Designing a Small Helical Binder for a Cold-Shock Protein

The target was a cold-shock protein from Thermoflexus sp., or possibly one domain of it. The binding site lay across its beta strands and neighboring loops.

Target sequence: MCPRCRAEAAKPKRKLEPGRTYEGRVKWFNPEKGYGFIRCEDGTEIFFHRTAILRPGLALEADQPVTFEVELTPKGPQAVRVTPIPTSTSPVSESERSAG

The starting binder was a three-helix miniprotein of 82 residues: SEEEIAERIIEEVEREAVRLVRESGGKISTDELARRIERIIDEVKRRRRSERERRIIEEIYPELAGAAWNAGIALLDELRAQ

On the target's strands, the site included the aromatic residues Trp28, Tyr35, Phe37, Phe47 and His49, along with Lys27, Asn30, Glu45, Ile46, Pro77 and Gln78. Its loops supplied Lys33, Thr73, Lys75 and Gly76. All structures and outcomes here were computed, and none was checked by experiment. Each trial made one or more swaps in the binder and was compared with the best design so far.

The first trial changed tryptophan 69 to glutamine in helix 3, where the tryptophan lay against the target's Phe37, Glu45 and Phe47. The mutant looked like a large step backward in predicted binding. It could not be placed reliably on the target, so its contacts were unknown. Glutamine probably made a poor substitute for a broad ring on this aromatic surface.

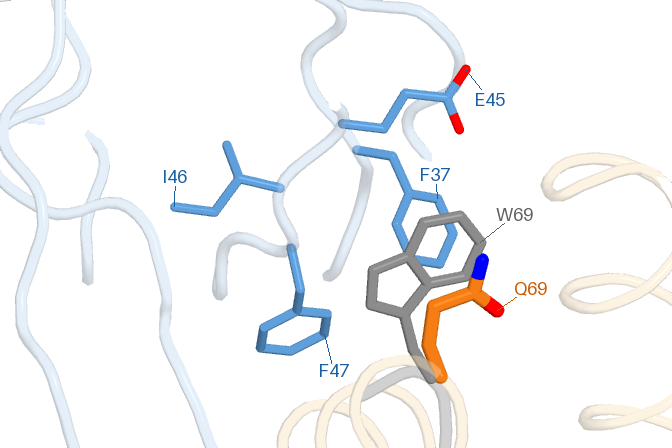
Tryptophan 69 (old, gray) to glutamine (new, orange), overlaid on the earlier design's pose, with target Phe37, Glu45, Ile46 and Phe47 in blue. Each close-up shows one of several predicted models, with close polar atoms joined by dashes; some don't hold up in repeat predictions, and the text doesn't count them.

The second trial changed glycine 66 to methionine, also in helix 3. The glycine had only grazed the target's Phe47. Scored against the target, the variant showed a gain in predicted affinity and became the best design so far. Methionine rested against Phe47 and reached Gln78, suggesting that its flexible, nonpolar side chain filled space that glycine had left empty.

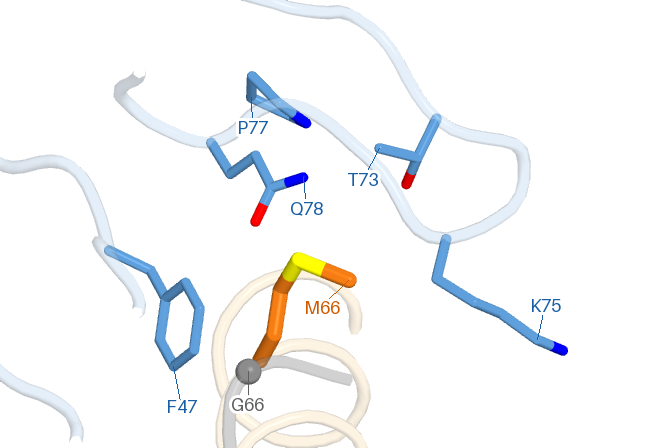
Glycine 66 to methionine, with target Phe47, Thr73, Lys75, Pro77 and Gln78.

The third trial paired glutamate 58 to proline with proline 62 to alanine in helix 3. The glutamate had formed a salt bridge with the target's Lys33, and the original proline had touched His49. After these swaps, the binder was expected to bind more loosely, and they were dropped. Alanine still touched His49, but the new proline made no lasting contact, and binder Glu38 no longer rested against target Tyr35. The lost salt bridge may have mattered, although neither swap was tested alone.

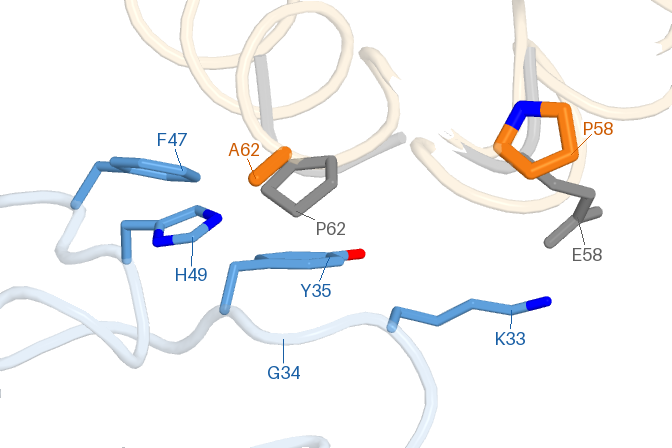
Glutamate 58 to proline and proline 62 to alanine, with target Lys33, Gly34, Tyr35, Phe47 and His49.

The fourth trial combined glutamate 14 to proline in helix 1 with glutamate 38 to leucine in helix 2. The first glutamate had formed a salt bridge with the target's Lys75, while the second had hydrogen-bonded to Asn30 and Tyr35. The variant's modelled hold on the target was much looser, and it was set aside. Proline lost touch with the target, and leucine met Trp28 and Tyr35 without hydrogen bonds. Contacts appeared elsewhere, including a salt bridge from binder Glu63 to target Lys75, but apparently did not compensate. The lost polar interactions or a proline-distorted helix could have been responsible.

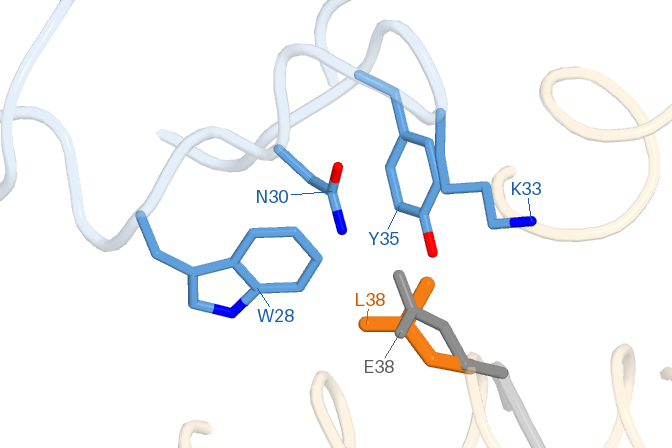
Glutamate 38 to leucine, with target Trp28, Asn30, Lys33 and Tyr35.

The fifth trial changed proline 62 to lysine and alanine 67 to valine. These helix 3 residues had touched the target's His49 and Lys75, respectively. Predicted recognition of the target was poorer, so neither swap was kept. Both new side chains retained the old partners, and binder Ala65 gained contact with target Phe47, but binder Glu38 lost its hydrogen bond and packing with target Tyr35. That indirect loss might have contributed.

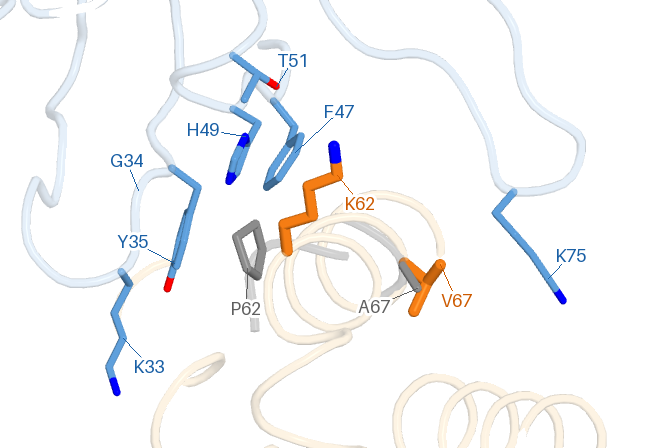
Proline 62 to lysine and alanine 67 to valine, with target Lys33, Gly34, Tyr35, Phe47, His49, Thr51 and Lys75.

The sixth trial changed aspartate 31 to phenylalanine in helix 2. The aspartate had formed a salt bridge with the target's Lys27 while sitting near the like-charged Glu45. The computed effect on binding was strongly unfavorable, and the aspartate stayed. Phenylalanine leaned against Lys27 but could not pair with its charge. The attraction to the lysine seemed to be worth more than relief from the nearby glutamate.

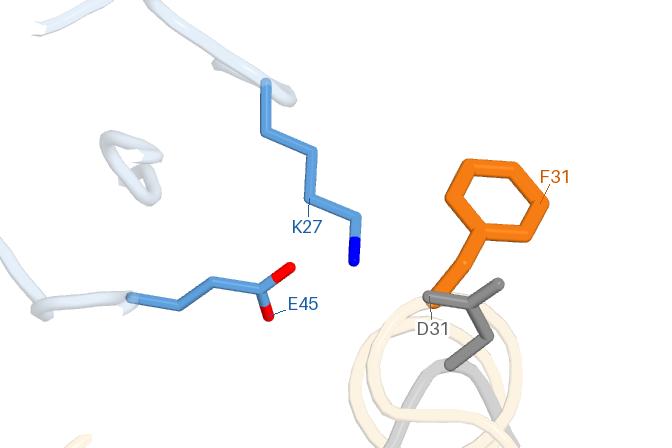
Aspartate 31 to phenylalanine, with target Lys27 and Glu45.

The seventh trial joined aspartate 31 to asparagine with alanine 65 to glutamine. The aspartate had paired with the target's Lys27, and the alanine, in helix 3, had touched Tyr35. In the prediction, this mutant looked like a major setback and was discarded. No dependable bound arrangement emerged. Asparagine preserves aspartate's shape without its charge, so the result again suggested a need for the salt bridge, but a longer polar side chain at position 65 could also have been at fault.

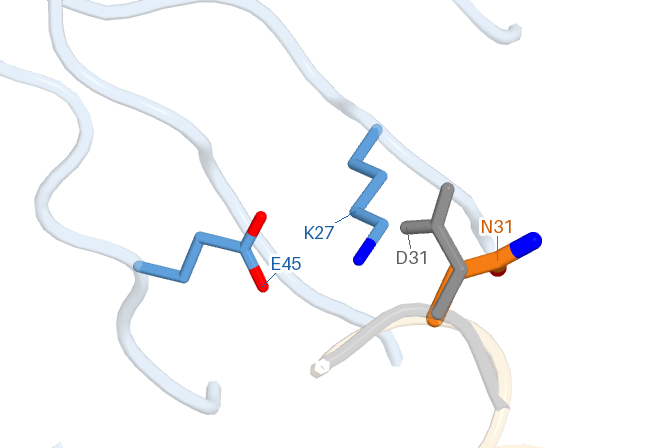
Aspartate 31 to asparagine, overlaid on the earlier design's pose, with target Lys27 and Glu45.

The eighth trial changed tryptophan 69 to phenylalanine. In the best design so far, the tryptophan lay against the target's Phe37 and Glu45. The variant showed a large loss in predicted affinity and was not kept. Phenylalanine touched the same residues, so the contacts alone did not explain the loss. Its smaller ring may have covered them less completely.

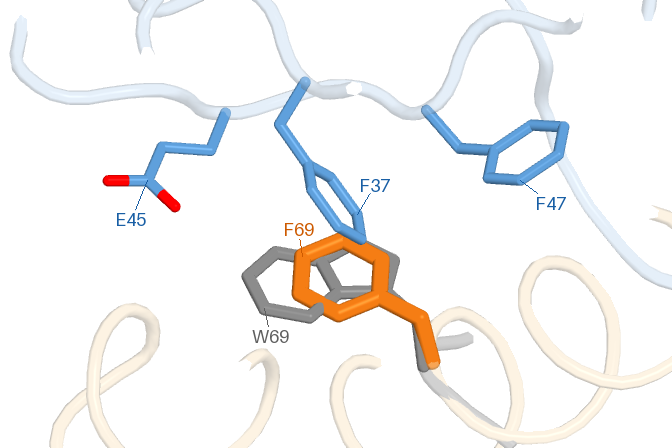
Tryptophan 69 to phenylalanine, with target Phe37, Glu45 and Phe47.

The ninth trial combined threonine 30 to serine in helix 2 with alanine 65 to valine. The threonine had hydrogen-bonded to the target's Glu45, and the alanine had touched Tyr35. After these swaps, the binder was expected to bind more tightly, and both were carried forward. Serine preserved the hydrogen bond, while valine reached Phe47 as well as Tyr35. Binder Ala34 and Glu38 lost their packing against target Phe37 and Tyr35, respectively. A modestly larger nonpolar group plausibly suited the space beside the aromatic rings, but the credit could not be divided between the swaps.

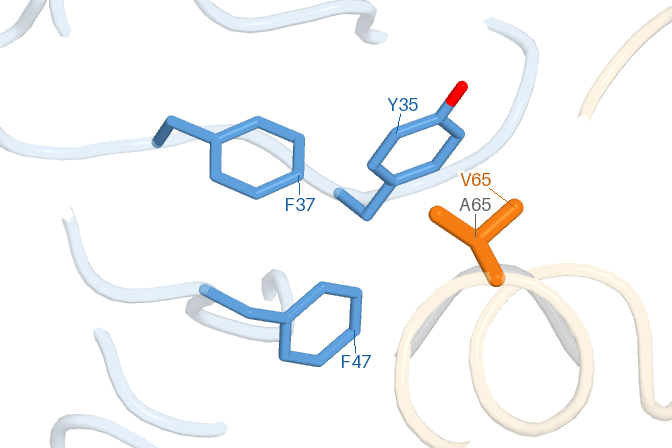
Alanine 65 to valine, with target Tyr35, Phe37 and Phe47.

The tenth trial changed proline 62 to asparagine and valine 65 to isoleucine. The proline had touched the target's His49, and the valine Tyr35 and Phe47. Judged against the best design so far, the modelled hold was looser, and both swaps were dropped. Asparagine added a hydrogen bond to His49, and isoleucine kept valine's partners. Binder Asp31 also gained a hydrogen bond to target Trp28, and binder Ala34 and Glu38 recovered their packing. These added contacts left the decline unexplained.

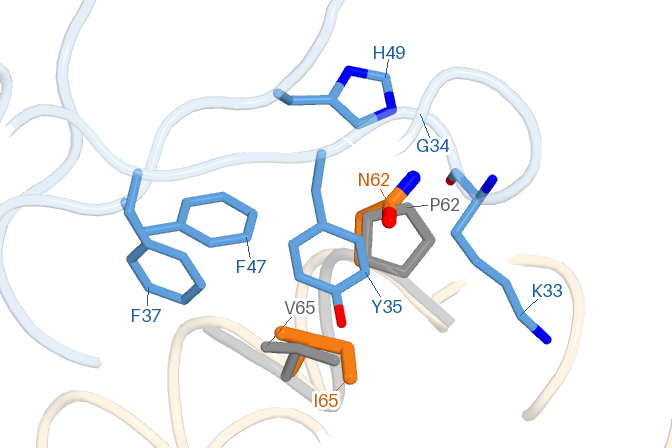
Proline 62 to asparagine and valine 65 to isoleucine, with target Lys33, Gly34, Tyr35, Phe37, Phe47 and His49.

The eleventh trial changed tryptophan 69 to glutamine in the updated design, where the ring still met the target's Phe37 and Glu45. Predicted recognition was much poorer, and tryptophan was retained. Glutamine touched only Phe37. Binder Glu14 also lost its salt bridge to target Lys75, and binder Asn70 its contact with target Gly76, suggesting that the large ring helped seat other parts of the interface.

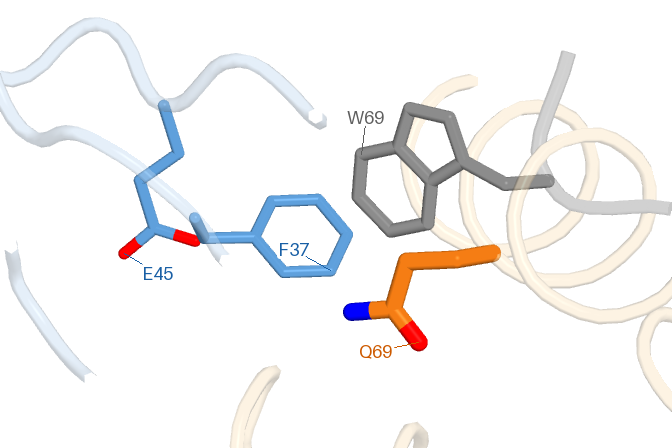
Tryptophan 69 to glutamine, with target Phe37 and Glu45.

The twelfth trial paired isoleucine 10 to serine in helix 1 with proline 62 to tryptophan. The isoleucine had rested against the target's Lys75, and the proline against His49. The computed effect on binding was favorable, and this became the best design so far. Serine scarcely reached Lys75, but tryptophan lay against Phe47 and His49 and hydrogen-bonded to the histidine. Binder Asp31, Ala34 and Glu38 gained the same contacts as in the tenth trial. That variant had also hydrogen-bonded to His49, so the broad ring's reach to Phe47 offered a likelier explanation, although the serine's part remained unknown.

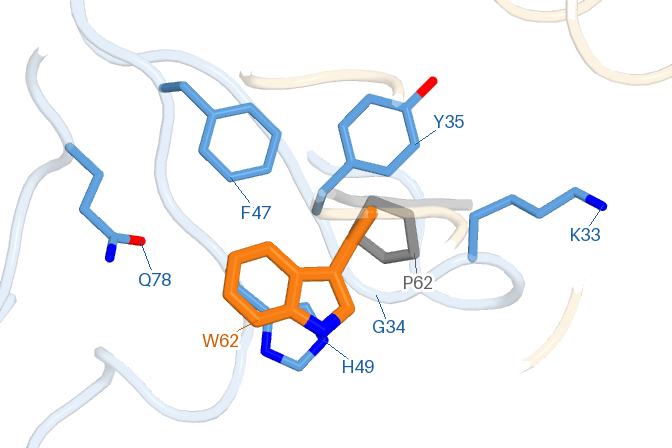
Proline 62 to tryptophan, with target Lys33, Gly34, Tyr35, Phe47, His49 and Gln78.

The thirteenth trial changed tryptophan 69 to isoleucine. The tryptophan now touched the target's Phe37, Glu45 and Ile46. The mutant looked like a long step backward in modelled binding and was set aside. Isoleucine reached only Phe37, and other contacts disappeared, including the hydrogen bond from binder Trp62 to target His49. Nonpolar character was apparently insufficient without tryptophan's size and flat shape.

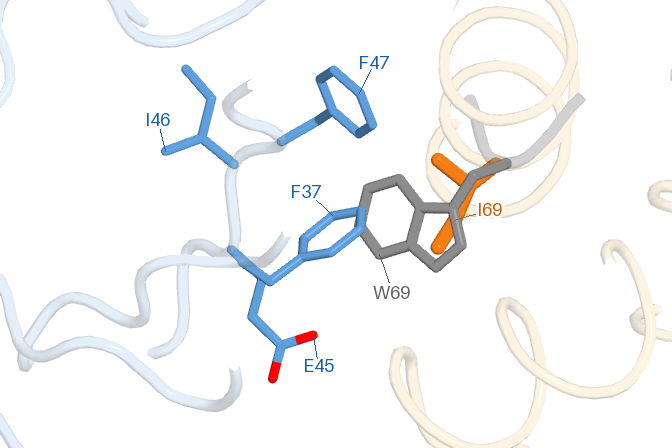
Tryptophan 69 to isoleucine, with target Phe37, Glu45, Ile46 and Phe47.

The fourteenth trial combined glutamate 14 to glutamine with tryptophan 69 to phenylalanine. The glutamate had formed a salt bridge with the target's Lys75, and the tryptophan had spanned Phe37, Glu45 and Ile46. Predicted affinity fell sharply, and neither swap was kept. Glutamine made no persistent contact, and phenylalanine touched only Phe37. Because phenylalanine alone had caused a large predicted loss earlier, the cost of removing the charge was uncertain.

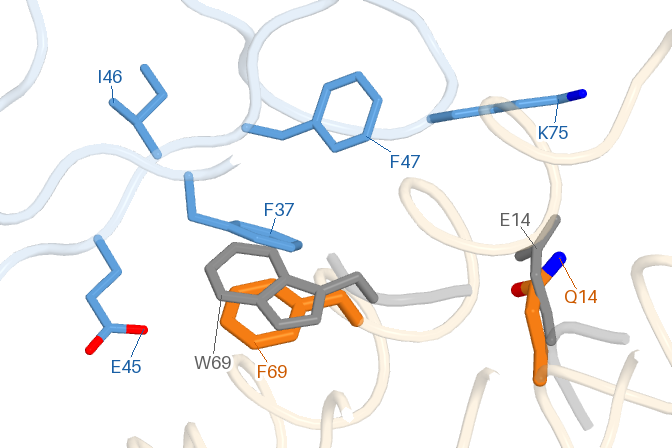
Glutamate 14 to glutamine and tryptophan 69 to phenylalanine, with target Phe37, Glu45, Ile46, Phe47 and Lys75.

The fifteenth trial changed tryptophan 62 to phenylalanine and asparagine 70 to isoleucine in helix 3. The tryptophan had touched the target's Phe47 and hydrogen-bonded to His49, while the asparagine had hydrogen-bonded to the backbone of Lys75 and Pro77. The binder was then expected to bind far more loosely, and both swaps were dropped. Phenylalanine met Lys33, Gly34 and His49 but left Phe47, and isoleucine merely rested against Lys75 and Gly76. Binder Glu7 lost a salt bridge to target Lys75, and binder Trp69 lost touch with target Ile46. Neither new side chain could form the old hydrogen bonds, and either swap might have driven the decline.

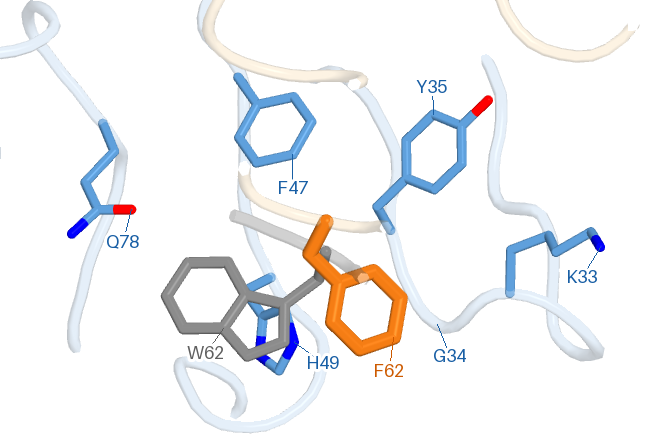
Tryptophan 62 to phenylalanine, with target Lys33, Gly34, Tyr35, Phe47, His49 and Gln78.

The sixteenth trial changed serine 30 to phenylalanine. The serine had hydrogen-bonded to the target's Lys27 and Glu45. The variant's modelled hold was looser, so serine stayed. Phenylalanine touched Glu45 without hydrogen bonding, and binder Trp69 lost contact with target Glu45 and Ile46. A small hydroxyl-bearing residue probably suited this charged spot better than a bulky ring.

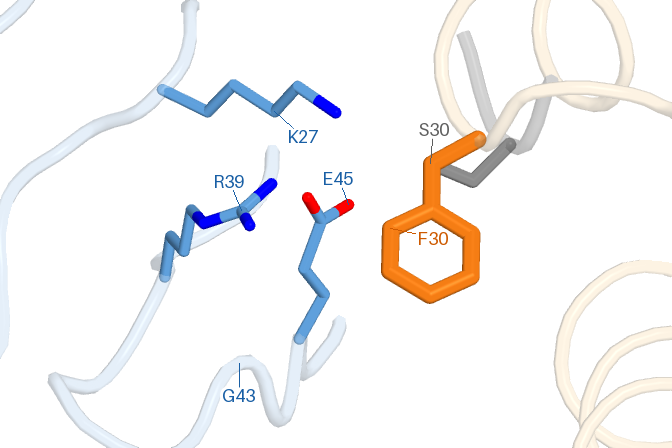
Serine 30 to phenylalanine, with target Lys27, Arg39, Gly43 and Glu45.

The best design overall came from the twelfth trial. It carried isoleucine 10 to serine, threonine 30 to serine, proline 62 to tryptophan, alanine 65 to valine and glycine 66 to methionine. Its predicted binding was far better than that of the starting design, and its interface was modelled with confidence.

Final sequence: SEEEIAERISEEVEREAVRLVRESGGKISSDELARRIERIIDEVKRRRRSERERRIIEEIYWELVMAAWNAGIALLDELRAQ

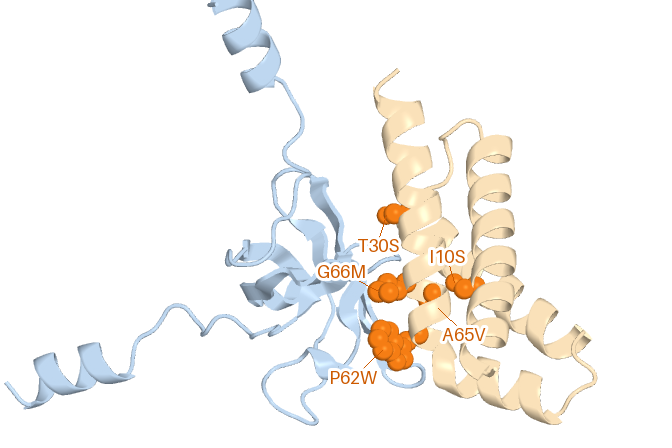
The final complex, with the target in pale blue, the binder in pale orange and side chains that differ from the start as orange spheres.

The predictions favored a binder that covered the target's aromatic surface with helix 3. The clearest requirement was tryptophan at binder position 69, over target Phe37, Glu45 and Ile46, where glutamine, phenylalanine and isoleucine all fell far short. Methionine at 66 was favored against target Phe47 and Gln78. Tryptophan at 62, beside target Phe47 and His49, and valine at 65, beside target Tyr35 and Phe47, also belonged to the best design, though each arrived with another swap.

Around this core, the predictions favored matched polar partners: aspartate at binder position 31 and a small hydroxyl side chain at 30, facing target Lys27 and Glu45. Paired swaps gave less direct support for Glu14 beside target Lys75, Glu38 beside target Tyr35 and Asn70 against the backbone of the target's Lys75 and Pro77. The changes to avoid were shrinking the ring at position 69, trading these salt bridges and hydrogen bonds for nonpolar bulk, and probably adding prolines within the helices.